The starting design was a 94-residue minibinder modelled against a tail completion protein, with two helices, a strand and nearby loops facing the target.

Target sequence: MAITFTNIWETKILDTIRSFLNEEFAGSIPVYTGNFKDMGNQSIRLNPIGSDLLRIDATRAETREYIVDVSYTFKEKVLKKDTWEHILRQVSHIEALFHDNYKGSGNTFYDGRFETTRINQKTEEEEEIEGLNVIRWEWRGTYTGNIT

Starting binder sequence: HHHRPPVQLSLAQLMATRDAASAILDDPAFDDDPDLLEFDSADEFADFVDRYADENGMQVVMAMADDSGSRLVAMLYDERTGEIRPFRGRRRPQ

The predicted pose of the binder on its target:
């Protein structure tokens, strides 16, 4: 008999983040999940990294901190000043949106936050894409629940 | 062979780097340097700067052009010192 379980990664973490990103940026910045190649001039990519167990309560519910690599990519080797102003405005917008959604939709997770900002820290696959610029964050957020 | 450690910049540091690059491009003395390197295109400039950065232990943080596209600057993170330094160039007239 197969066990019954909750797909926390998909239903509580990734769907929630995609939801507020798509609501805010519908039609302007596509959002991708996983280790896919960049699909346009500007995009946001979510890559699940892992989770850390923080505690188990008396009901055996686990509290875990989930870690997502969030990247914002744009293509062009040399940009004019106005374009750089637009790019950094978008970076600020993304940061503000994640901070505003520290609990996700409907209190799905809590303490959602970016730990760091890094520029041009590219993966091996990203290095193969000509003219790619990447701004990247480590997102962390907490969820409490039973996996089974 | 090149090993590229992560460059960690805050949003405030990125904005300061943008402002410094813009100030360099707006400097009326930009074109007065007789040793200023010239390039046939912005892509040629970017490729040259990537090689220069690799050879000198640096990483490109951003590359910017003025409104005409004739003045070019790349802001380079020096892995040895932790400083961000400019590399200037000019596009040849068409």
């Amino acid at each position: 008999m197969a066990i019954t379980f909750t797909n926390i990664w998909e239903t509580k973490i990734l769907d929630t983040i995609r939801s507020f990103l798509n609501e805010e940026f519908a039609g302007s910045i596509p959002v991708y999940t996983g280790n896919f190649k960049d699909m346009g001039n500007q995009s946001i990519r979510l890559n699940p990294i892992g989770s850390d167990l923080l505690r188990i309560d008396a009901t055996r519910a686990e509290t875990r901190e989930y870690i997502v690599d969030v990247s914002y990519t744009f293509k062009e080797k040399v940009l004019k000043k106005d374009t750089w102003e637009h790019i950094l405005r978008q970076v600020s917008h993304i940061e503000a949106l994640f901070h505003d959604n520290y609990k996700g939709s409907g209190n799905t997770f809590y303490d959602g936050r970016f730990e760091t900002t890094r520029i041009n820290q590219k993966t091996e696959e990203e290095e193969e894409i000509e003219g790619l610029n990447v701004i990247r964050w480590e997102w962390r957020g907490t969820y409490t629940g039973n996996i089974t | 062979h090149h090993h590229r450690p992560p460059v960690q910049l805050s949003l405030a540091q990125l904005m300061a780097t943008r402002d410094a690059a813009s100030a360099i491009l707006d400097d009326p003395a930009f074109d007065d340097d007789p040793d200023l390197l010239e390039f046939d295109s912005a892509d040629e400039f970017a490729d040259f700067v990537d090689r220069y950065a690799d050879e000198n232990g640096m990483q490109v943080v951003m590359a910017m052009a003025d409104d005409s596209g004739s003045r070019l600057v790349a802001m380079l993170y020096d892995e040895r010192t932790g400083e961000i330094r400019p590399f200037r160039g000019r596009r040849r007239p068409q």

The binder's first helix lay across the target helix running from K81 to E95, and its second helix met the target's loop residues K77 and V78. Its first strand made backbone hydrogen bonds to the target's L79, W84 and N120, while its N-terminal loop reached the target's R118 and Q121. All structures and changes in binding described here came from computation, not experiment.

## Design 1: M64F

M64F, in the binder's first strand, sharply diminished predicted binding. The methionine had rested against the target's K81 and W84, and with phenylalanine the binder could not be placed reliably. A rigid ring may not fit where a flexible chain did.

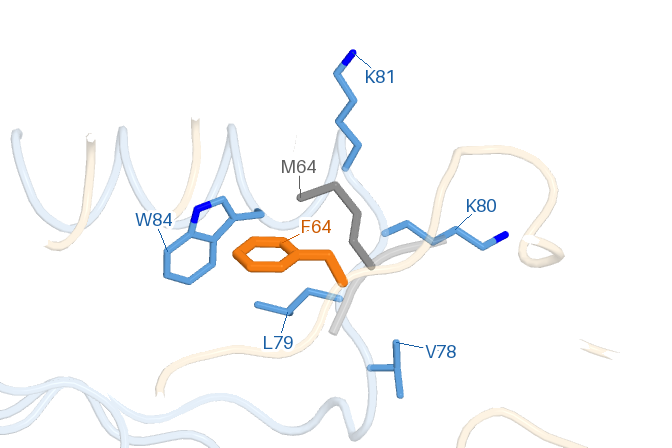
M64F beside the target's V78 to K81 and W84, with the old side chain gray, the new one orange and target residues blue. Throughout, dashed lines are the polar contacts of just the one model drawn; the discussion ignores those that don't recur across predictions.

## Design 2: R91V

R91V, in a loop near the binder's C-terminus, came out ahead in the prediction and became the running best. Neither residue touched the target consistently, so local contacts do not explain the gain. Elsewhere, the binder's V7 formed a backbone hydrogen bond with the target's I119. The binder's L25 and D26 took over from S22 at the target's K81, D26 through a salt bridge, and its Q8 left the target's R118.

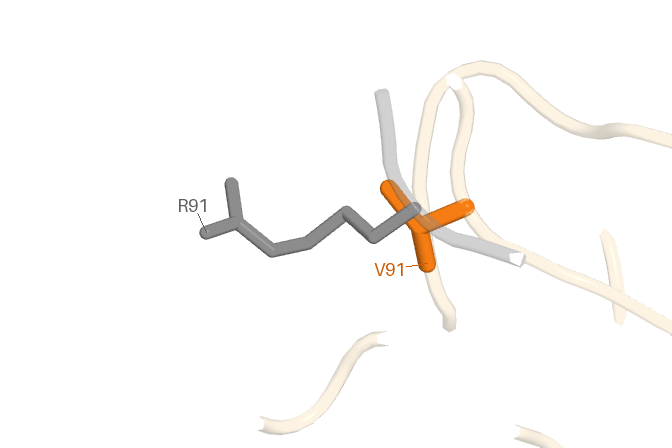
R91V, with no target residue close enough to be drawn.

## Design 3: L25D and A65W

With L25D in the first helix and A65W in the first strand, predicted affinity fell steeply. The leucine had leaned on the target's K81, and the alanine's backbone had paired with the target's L79 and K81. No dependable model of the complex emerged. Lost hydrophobic contact or crowding by tryptophan could be responsible, but the substitutions were not tested separately.

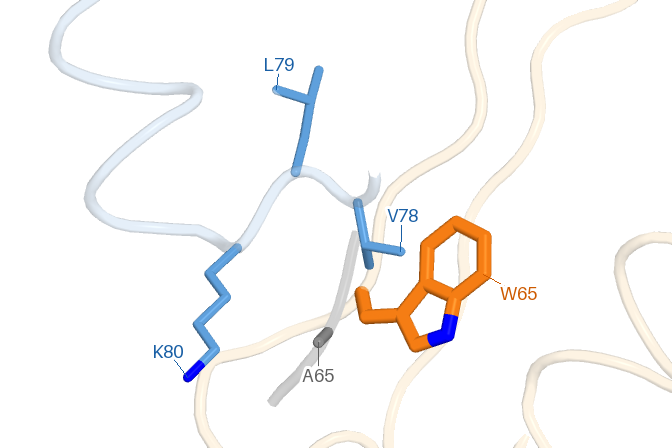
A65W next to the target's V78, L79 and K80.

## Design 4: L9W

L9W, in the N-terminal loop, came out far behind in the prediction. The leucine's backbone had been hydrogen-bonded to that of the target's T117, but with tryptophan the binder's position became uncertain. The large ring may have kept the backbones from lining up.

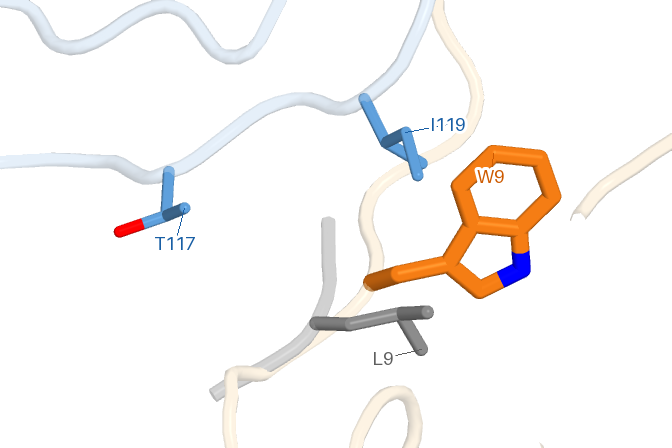
L9W beside the target's T117 and I119.

## Design 5: D66S

Predicted binding was reduced by D66S, in the loop after the first strand. Both residues only grazed the target's K80, so the contacts offer little explanation. Aspartate may have supplied a longer-range attraction to this lysine-rich stretch.

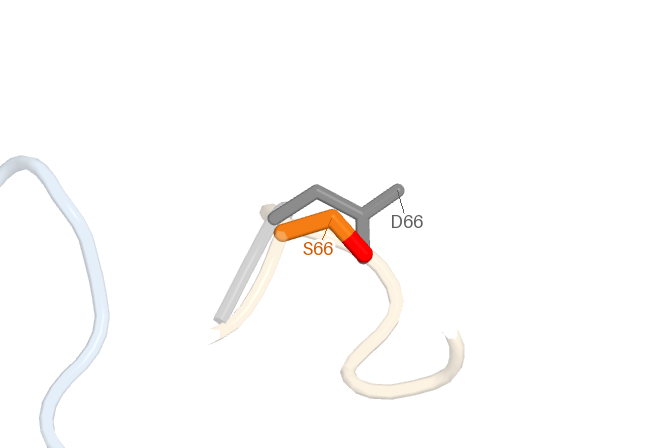
D66S, with no target residue near enough to show.

## Design 6: Q8R and A65M

Q8R in the N-terminal loop and A65M in the first strand were together predicted to boost binding, and both entered the running best. The glutamine had rested on the target's T116, whereas arginine merely brushed T116 to R118. Methionine kept the backbone bond to the target's L79 and added contact with V78, L79 and K80, although the bond to K81 was not seen in this model.

Elsewhere, the binder's L9 reached the target's I119 and its R18 reached W84, while its D47 came near the target's like-charged E130. A flexible side chain covering the target loop is a plausible source of the gain, but neither substitution can be credited alone.

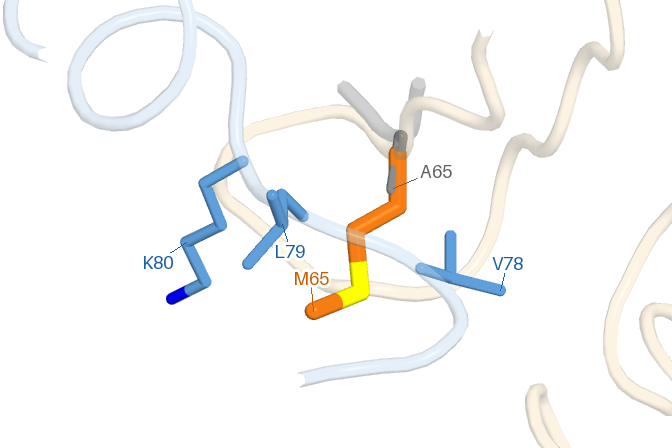
A65M alongside the target's V78, L79 and K80.

## Design 7: M64L

Predicted affinity fell with M64L in the first strand. Leucine touched the target's K81 and W84 just as methionine had, but the binder's L9 lost contact with the target's I119. Since leucine is also hydrophobic, side-chain shape may have mattered here.

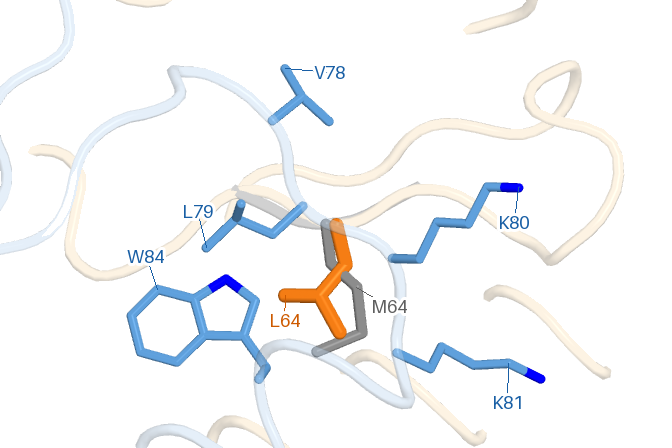
M64L near the target's V78 to K81 and W84.

## Design 8: R18Y

R18Y, in the first helix, improved predicted binding and was carried forward. Arginine had lain against the target's W84 and L88. Tyrosine kept those neighbors, added K81 and E85, and hydrogen-bonded to the backbone of K81. The binder's D47 also no longer sat close to the target's E130. Tyrosine probably suited this site because its ring could cover a hydrophobic patch while its hydroxyl found a polar partner.

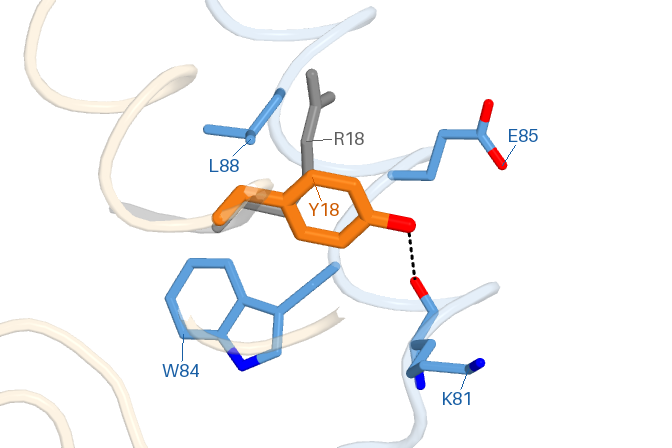
R18Y among the target's K81, W84, E85 and L88.

## Design 9: S22D and A46D

Combining S22D in the first helix with A46D in the second greatly reduced predicted binding. The serine had skimmed the target's K81 and the alanine had sat against its K77, but the new design had no reliable placement. Aspartates might seem natural partners for these lysines, yet the binder's D26 and D47 already paired with them. Extra charge may have been hard to accommodate, though the loss cannot be assigned to either substitution.

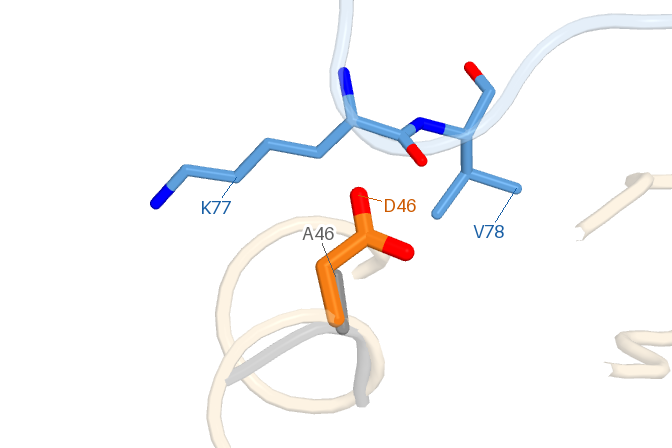
A46D laid onto the earlier design's pose, beside the target's K77 and V78.

## Design 10: Y18D

Y18D, in the first helix, came out behind in the prediction. Of tyrosine's broad footprint on the target, aspartate kept only the contact with L88, and the hydrogen bond to K81 disappeared. It also placed a negative charge near the target's E85. Lost coverage and repulsion probably both contributed.

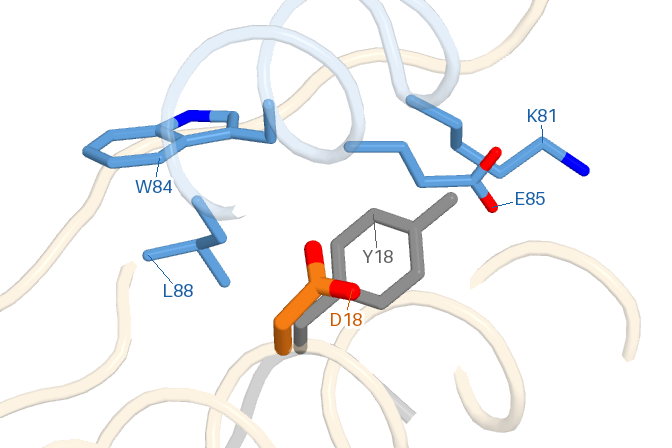
Y18D facing the target's K81, W84, E85 and L88.

## Design 11: A63R

A63R, in the first strand, left predicted binding essentially unchanged, and the running best kept alanine. Arginine preserved the contact with the target's V78 and the backbone bonds to L79 and W84. It also lay along the target's K77 and hydrogen-bonded to its backbone, to no evident benefit.

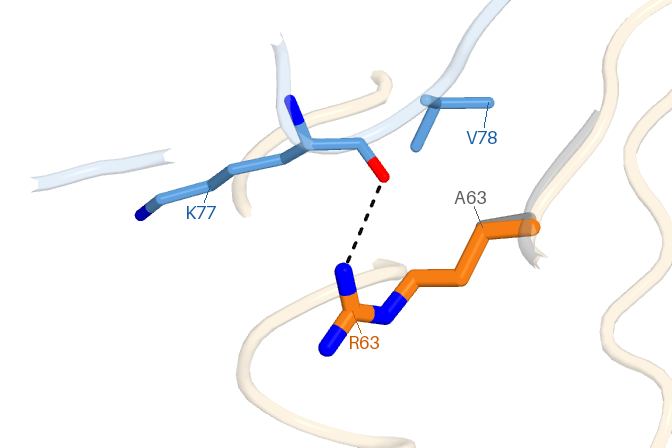
A63R beside the target's K77 and V78.

## Design 12: M64V

Predicted affinity held about steady with M64V in the first strand, so methionine stayed. Valine still met the target's K81 and W84. The binder's Y18 gained a hydrogen bond to the target's E85, and its D67 was no longer near the target's like-charged D82. Valine is compact and favors strands, which may be why it was tolerated when leucine and phenylalanine were not.

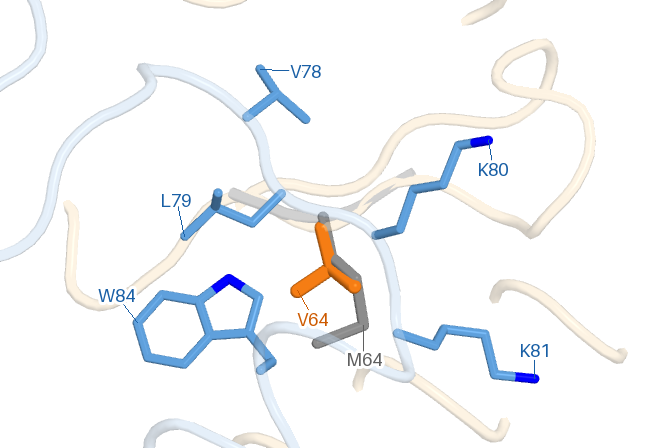
M64V next to the target's V78 to K81 and W84.

## Design 13: L25Q

L25Q, in the first helix, came out roughly level in the prediction and was not kept. Glutamine had only faint contact with the target's K81, where leucine had rested. The binder's S22 now touched and hydrogen-bonded to that lysine, perhaps compensating, while its M65 lost side-chain contact with the target's L79.

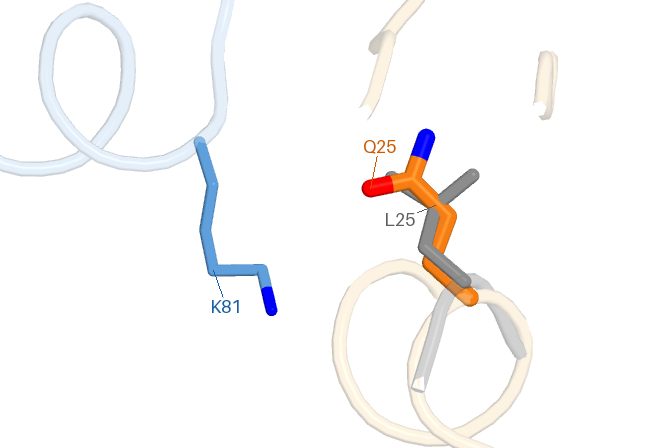
L25Q near the target's K81.

## Design 14: V60I

V60I, in the first strand, made little difference to predicted binding, and valine was retained. Both residues bonded to the target's N120 through their backbone, an interaction that an extra methyl group would not be expected to strengthen.

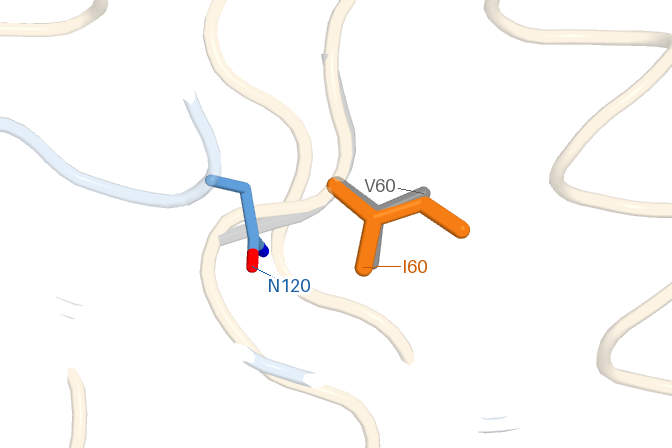
V60I beside the target's N120.

## Design 15: R8M and A63H

With R8M in the N-terminal loop and A63H in the first strand, predicted binding was about the same, and neither was adopted. Methionine replaced a like-charge encounter with the target's R118 by resting against T116 and R118, and the binder's L9 made a backbone hydrogen bond to the target's T117. Histidine kept alanine's contacts and added a hydrogen bond to the backbone of the target's K77. The contacts do not explain why these apparent gains had no net effect.

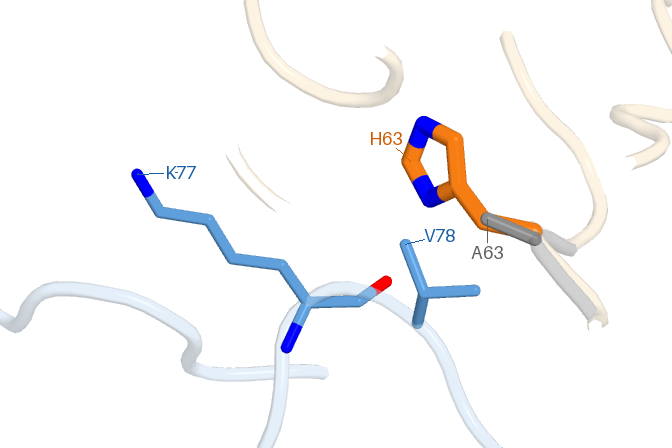
A63H next to the target's K77 and V78.

## Design 16: L14N

Predicted affinity dropped sharply with L14N in the first helix. Leucine had bridged the target's L88 and I119, whereas asparagine reached only I119. The binder's V7, L11 and Y18 also lost contacts with the target's I119, S92 and K81, respectively, although its S22 gained a hydrogen bond to K81. A polar amide in this hydrophobic spot probably loosened the surrounding interface.

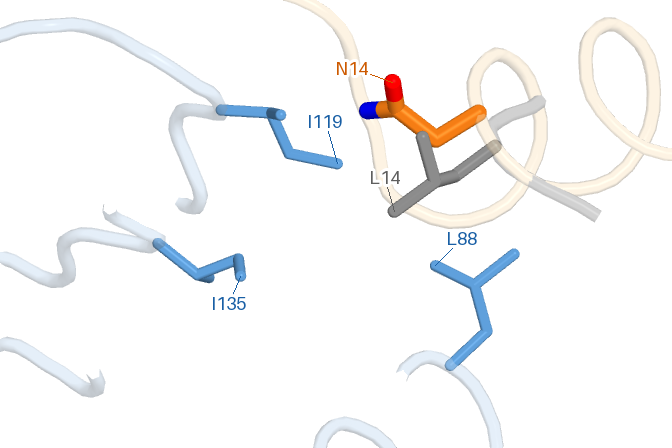
L14N among the target's L88, I119 and I135.

## The final binder

The best overall was design 8, carrying Q8R, R18Y, A65M and R91V. It came out far ahead of the starting design in the prediction, with a confidently modelled interface.

Final binder sequence: HHHRPPVRLSLAQLMATYDAASAILDDPAFDDDPDLLEFDSADEFADFVDRYADENGMQVVMAMMDDSGSRLVAMLYDERTGEIRPFRGRVRPQ

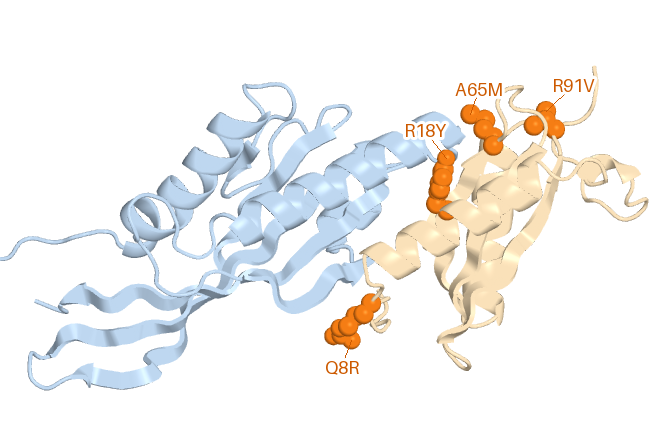
The whole final complex, with the target pale blue, the binder pale orange and side chains that differ from the start as orange spheres.

The predictions favored a first helix that covered the target's hydrophobic W84, L88 and I119. Leucine suited binder position 14 and tyrosine suited position 18, where it could also hydrogen-bond to the target's K81. Short polar or acidic replacements at these positions were disfavored.

They also favored a strand that paired with the target's loop around L79. Binder position 63 tolerated alanine, arginine or histidine, while position 64 preferred methionine or valine to leucine or phenylalanine. Methionine at 65 and tryptophan at 65 appeared in a better and a much worse design, respectively, but each came with a second substitution.

Around this core, the favored design paired its D26 and D47 with the target's K81 and K77, kept aspartate at 66, and had valine at 91, away from the interface. The predictions argued against tryptophan at binder position 9, and against adding aspartates at 22 and 46 together, however inviting the nearby lysines looked.